Antibody Fv variants against the molybdopterin synthase sulfur carrier subunit

The target is the molybdopterin synthase sulfur carrier subunit from Pseudomonadota.

Target sequence: MVKVVLSSGSVGQSLAGGQTEFEVEATTFRRLVLELERRFPGLGRQVEESMAVAIDGEIFQDAYAAELRPDSEVVLIPKIGGG

Starting Fv, numbered sequentially along each chain: VH: QVQLVQSGAEVKKPGASVKVSCKASGYAITKLSIHWVRQAPGQGLEWMGRIIVKFDIIKYAPRLQDRVTMTRDTSTSTVYMELSSLRSEDTAVYYCARTFDQFMPDLDYWGQGTTVTVSS VL: DVVMTQSPLSLPVTLGQPASISCKSSQSLPSSQGRTRLNWFQQRPGQSPRRLIYEGSNRDSGVPDRFSGSGSGTDFTLKISRVEAEDVGVYYCMQFRNTSPTFGQGTRLEIK

All structures and outcomes here are computed predictions, untested by experiment.

Step 1. Bearing the light S32Q substitution, the binder is predicted to bind more strongly. Ser32, in CDR-L1, has no steady target contact. The longer glutamine reaches target Phe60, Ala66 and Glu67 and hydrogen-bonds to the Glu67 backbone. Its neighbors, light Ser31 and Gln33, gain hydrogen bonds to target Glu58, suggesting a better-seated loop. This variant becomes the parent sequence.

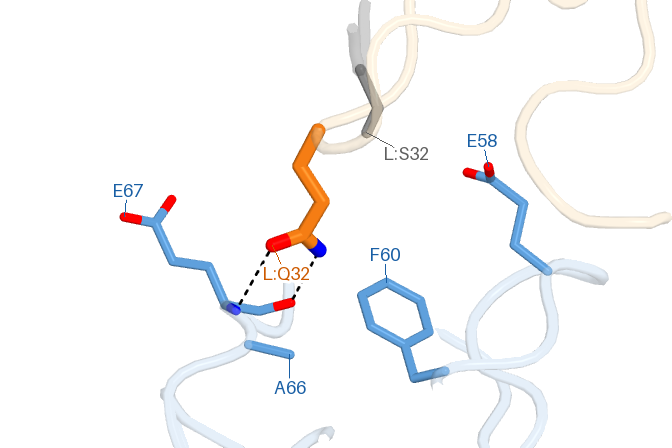
Light S32Q near target Glu58, Phe60, Ala66 and Glu67, with the old side chain gray, the new one orange and target residues blue. Here and below, any dashes link polar atoms that lie close in one sampled model; the description keeps to bonds found in a majority of the models.

Step 2. Heavy F55D, computed against the parent sequence, is strongly negative for binding. Phe55, in CDR-H2, rests on target Ser7 and Ile77, whereas the aspartate variant cannot be placed reliably. A small, charged side chain is probably poor cover for the hydrophobic Ile77. Phe55 stays.

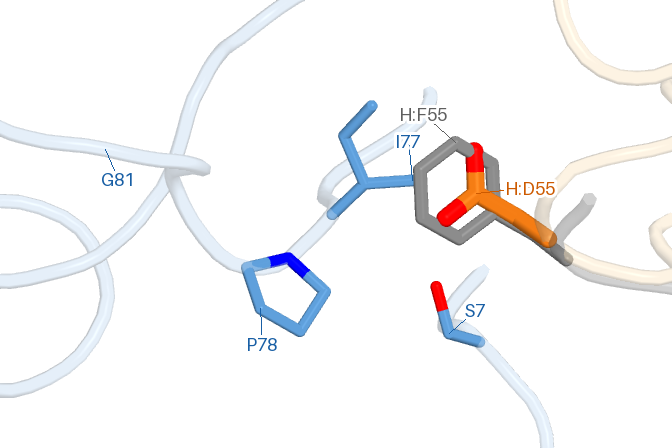
Heavy F55D beside target Ser7, Ile77, Pro78 and Gly81.

Step 3. The modelled complex with heavy M104T is likely tighter than with the parent sequence. In CDR-H3, methionine's packing against target Glu58 gives way to a threonine hydrogen bond with the target Gly57 backbone, which may suit a short, polar neighbor. Light Arg37 shifts its hydrogen bond from the backbone of target Asp56 to that of Gly57 and loses its Glu58 salt bridge, while light Arg35 stops packing on Glu58. The substitution is kept.

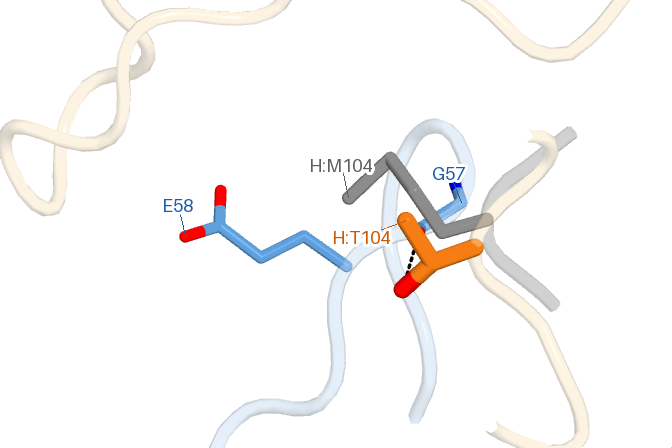
Heavy M104T beside target Gly57 and Glu58.

Step 4. Bearing heavy A28P + heavy F55Y + light F96S, the binder is predicted to bind much more strongly. Tyr55 preserves the ring's packing on target Ser7 and Ile77, and the other two positions have no steady target contact before or after. Elsewhere, heavy Thr104 gains a backbone-to-backbone hydrogen bond with target Gly57, light Gln27 bonds to target Arg69, and light Arg37 trades its Gly57 bond for the Glu58 salt bridge. The loops may settle differently, but no single substitution can be credited. All three carry forward.

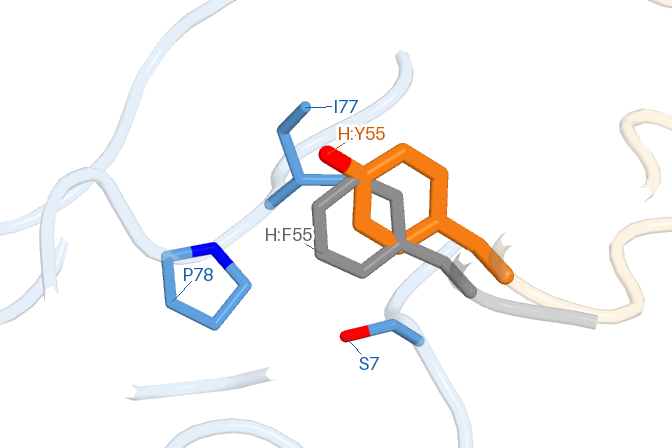
Heavy F55Y with target Ser7, Ile77 and Pro78.

Step 5. For heavy R50Y + heavy F103L + light R37Y, the computed outcome is strongly negative against the parent sequence. The tyrosines remove two salt bridges, from heavy Arg50 to target Glu73 and from light Arg37 to target Glu58. Leucine replaces the ring covering target Ala54, Gly57, Ile59 and Ile77. No dependable pose emerges, and any of these losses could be responsible. None is kept.

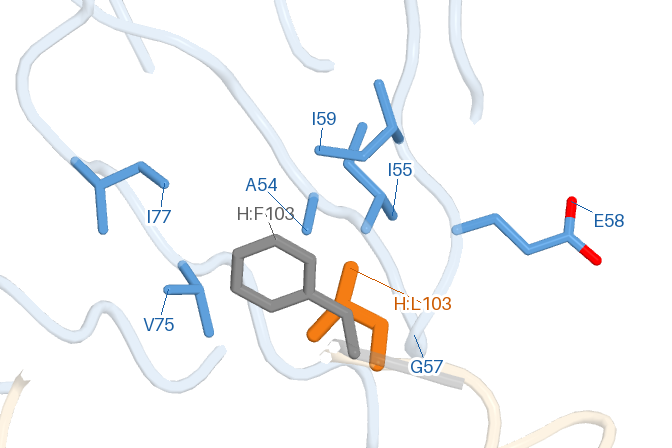
Heavy F103L overlaid on the parent pose, near target Ala54, Gly57, Ile59, Val75 and Ile77.

Step 6. With light Q33N + N98R, the complex is expected to be far looser than with the parent sequence. Gln33 hydrogen-bonds to target Glu58 and the Ile59 backbone and lies against Phe60, while Asn98 only grazes target Asp71. The variant's placement is uncertain. The shorter asparagine may miss Gln33's partners, or arginine may crowd CDR-L3. Both are dropped.

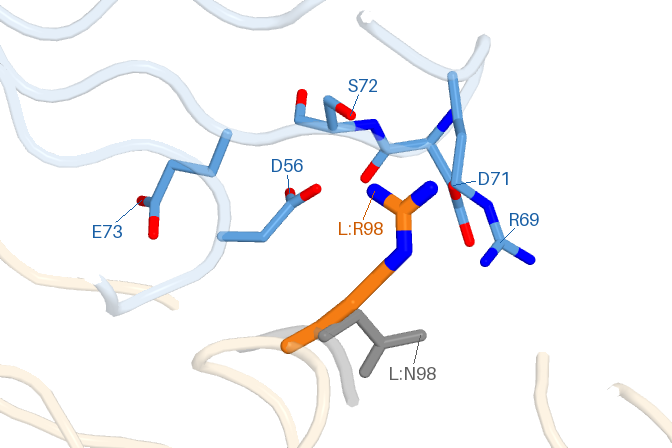
Light N98R overlaid on the parent pose, near target Asp56, Arg69, Asp71 and Glu73.

Step 7. Bearing heavy F103Y + light N98T, the binder is predicted to bind less strongly. Tyr103 covers the same four target residues as phenylalanine, and Thr98 loses a marginal contact with target Asp71. A hydroxyl may be costly on that largely nonpolar patch, though the two effects cannot be separated. The parent sequence stands.

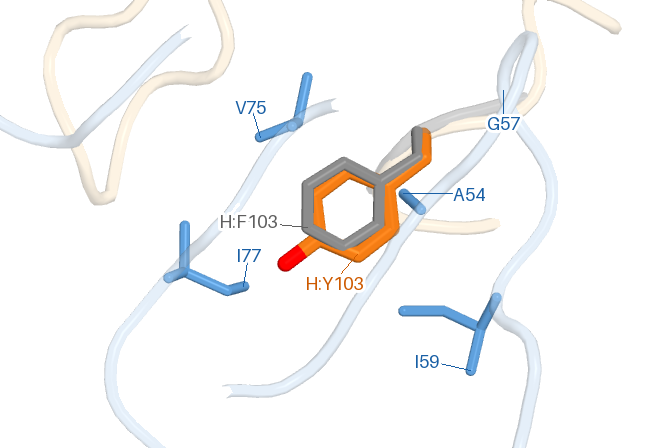
Heavy F103Y with target Ala54, Gly57, Ile59, Val75 and Ile77.

Step 8. Heavy T104S + light R35K, computed against the parent sequence, is positive for binding. Ser104 retains the backbone-to-backbone bond with target Gly57 but lacks threonine's second bond to it. Lys35 only brushes target Glu58, where arginine packs in the parent sequence. These reduced contacts do not explain the gain. Both substitutions carry forward.

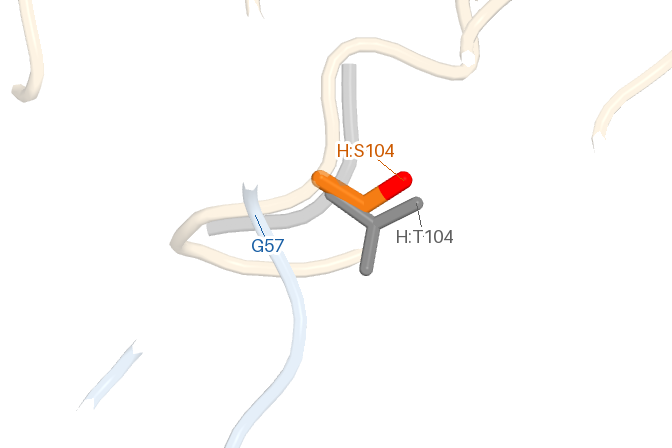
Heavy T104S beside target Gly57.

Step 9. The modelled complex with light Q27E + T99H is likely far looser than with the parent sequence. Gln27 hydrogen-bonds to target Arg69, and light Thr99 fits against target Asp56 and Glu73, bonding to the latter. The variant has no well-defined binding mode. Glutamate could in principle pair with Arg69, so the bulky histidine is the likelier cause, although it is not tested alone. Neither is kept.

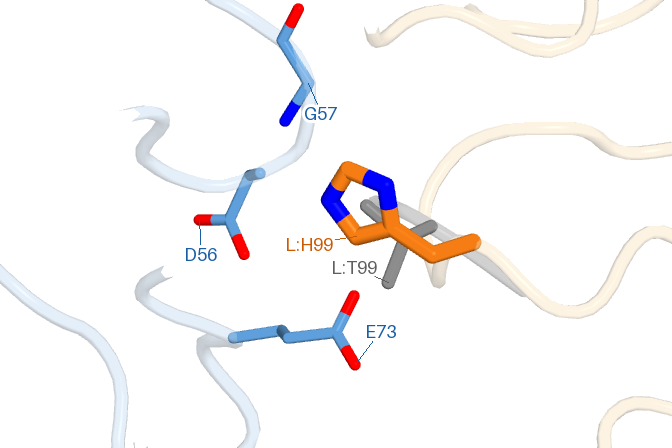
Light T99H near target Asp56, Gly57 and Glu73.

Step 10. Bearing heavy Y55I + light Q32K + light R97D, the binder is predicted to bind much less strongly. These remove the ring on target Ile77, the glutamine bonded to the target Glu67 backbone, and the CDR-L3 salt bridge to target Asp56. Although Arg97 sits near the like-charged target Arg69, aspartate would probably face its own repulsion from Asp56. Without a trustworthy pose, the causes remain unresolved. The set is discarded.

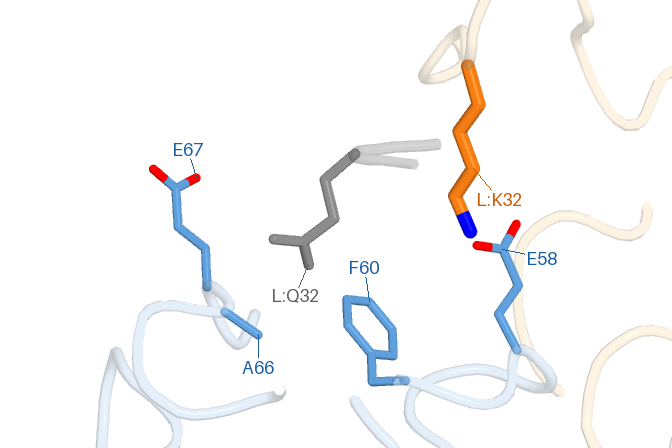
Light Q32K overlaid on the parent pose, near target Glu58, Phe60, Ala66 and Glu67.

Step 11. For heavy K31S + K54R + T99S, the computed outcome is strongly negative against the parent sequence. Heavy positions 31 and 99 make no steady target contact in either form, and Arg54 lacks lysine's hydrogen bond to the target Gly82 backbone. Light Gln27 also loses target Arg69, while heavy Tyr55 gains contact with target Ser7. These modest changes do not account for so large a drop. The parent sequence stays.

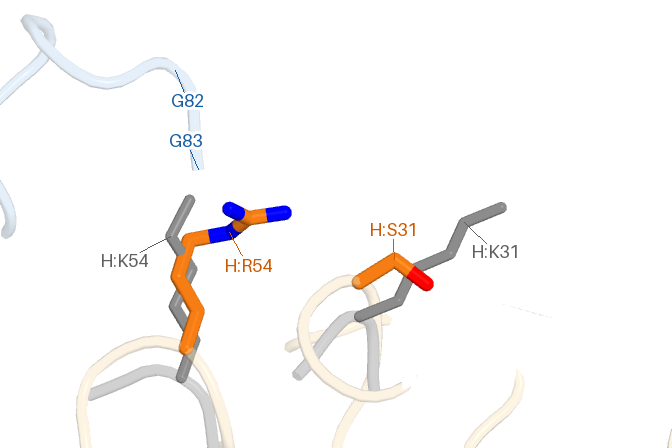
Heavy K54R and K31S with target Gly82 and Gly83.

Step 12. With heavy K54E + light R97D, the complex is expected to be far looser than with the parent sequence. Both substitutions reverse a charge, replacing the partners of target Gly82 and Asp56, and no convincing pose results. Both variants containing light Asp97 fare badly, consistent with repulsion from Asp56, but neither isolates it. The pair is dropped.

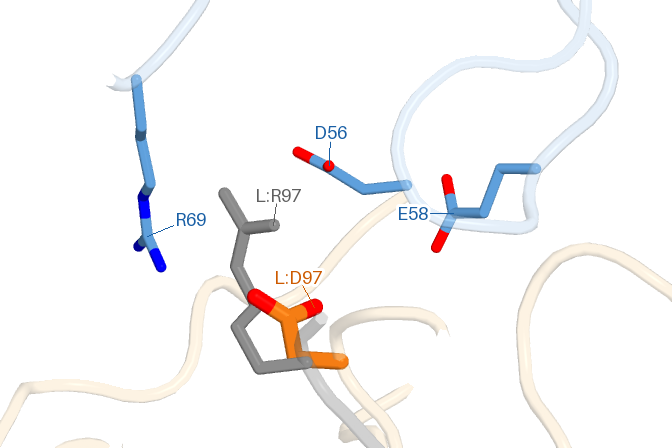
Light R97D overlaid on the parent pose, near target Asp56, Glu58 and Arg69.

Step 13. Bearing heavy F100L, the binder is predicted to bind less strongly. Neither side chain steadily touches the target, yet light Gln27 loses its bond to target Arg69 and light Arg37 its packing on target Glu58, while heavy Tyr55 picks up target Ser7. The effect is presumably indirect, perhaps through the ring's support of CDR-H3. Phe100 is retained.

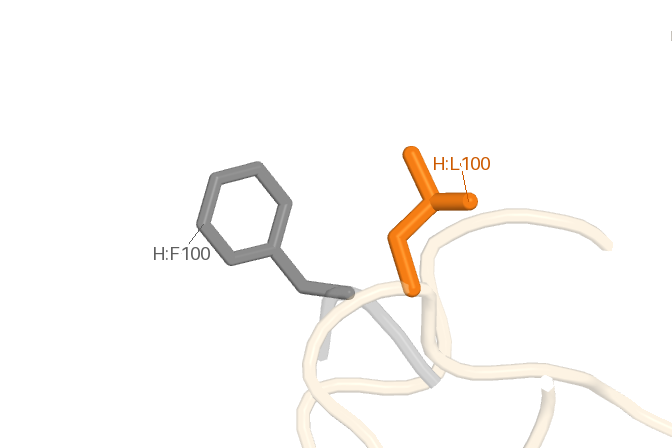
Heavy F100L, with the parent binder overlaid on the new pose and no target residue near enough to draw.

Step 14. Heavy K54Q, computed against the parent sequence, is about flat for binding. Glutamine gives up the hydrogen bond to the target Gly82 backbone and finds no replacement. That bond therefore seems dispensable, and its loss alone is unlikely to explain steps 11 and 12. Lys54 stays.

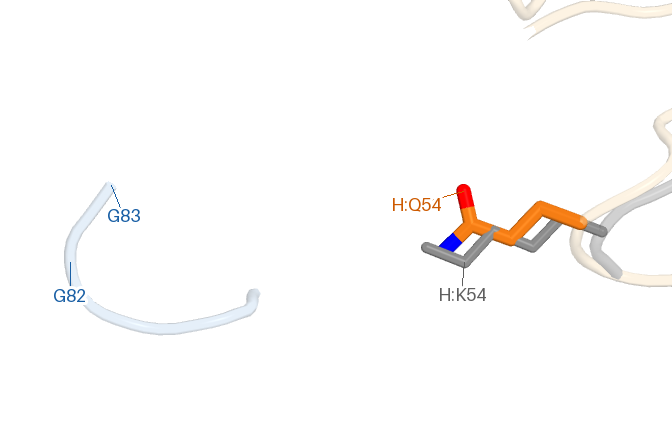
Heavy K54Q near target Gly82 and Gly83.

Step 15. The modelled complex with light S31Y is likely far looser than with the parent sequence. Serine hydrogen-bonds to target Glu58. Tyrosine instead lies against target Asp56 and Phe60 and bonds to Asp56 and the Glu67 backbone. Meanwhile, light Arg97 loses its Asp56 salt bridge and light Gln27 its bond to target Arg69, so the large ring appears to make its contacts at its neighbors' expense. Ser31 is retained.

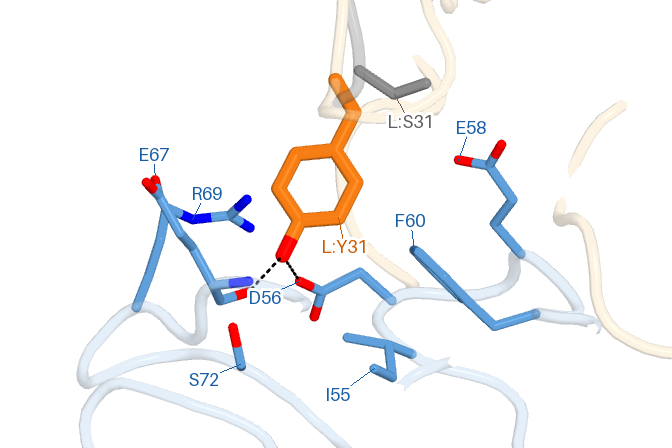
Light S31Y among target Asp56, Glu58, Phe60, Glu67 and Arg69.

The best-ranked design is the step 8 variant, predicted to bind far more strongly than the starting Fv. It carries heavy A28P + F55Y + M104S and light S32Q + R35K + F96S.

Final sequence: VH: QVQLVQSGAEVKKPGASVKVSCKASGYPITKLSIHWVRQAPGQGLEWMGRIIVKYDIIKYAPRLQDRVTMTRDTSTSTVYMELSSLRSEDTAVYYCARTFDQFSPDLDYWGQGTTVTVSS VL: DVVMTQSPLSLPVTLGQPASISCKSSQSLPSQQGKTRLNWFQQRPGQSPRRLIYEGSNRDSGVPDRFSGSGSGTDFTLKISRVEAEDVGVYYCMQSRNTSPTFGQGTRLEIK

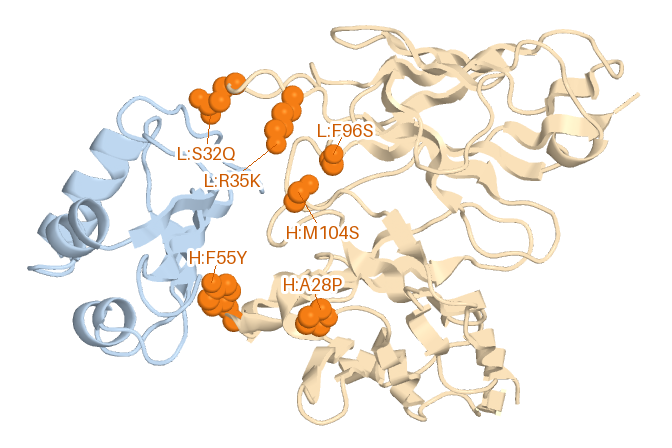
The final complex, with the target pale blue, the binder pale orange and side chains that differ from the start as orange spheres.

The predictions favor hydrophobic cover for the target's strands. Heavy Phe103 lies over target Ala54, Gly57, Ile59, Val75 and Ile77, an aromatic ring at heavy 55 also meets Ile77, and heavy Ile57 rests on target Val5. The target's acidic residues are matched by arginines: heavy Arg50 with Glu73, light Arg37 with Glu58 and light Arg97 with Asp56.

Around these, the predictions favor polar side chains of suitable length. Glutamines at light 32 and 33 reach target Phe60 and nearby backbone. Small residues suit heavy 104 beside target Gly57, light 31 beside target Glu58 and, probably, light 99 beside target Glu73.

Single substitutions argue against aspartate at heavy 55, tyrosine at light 31 and leucine at heavy 100, even though the last makes no steady target contact. Removing the salt-bridging arginines, altering heavy Phe103, shortening light Gln33 or enlarging light 98 or 99 also looks unfavorable, but that evidence comes only from combined substitutions.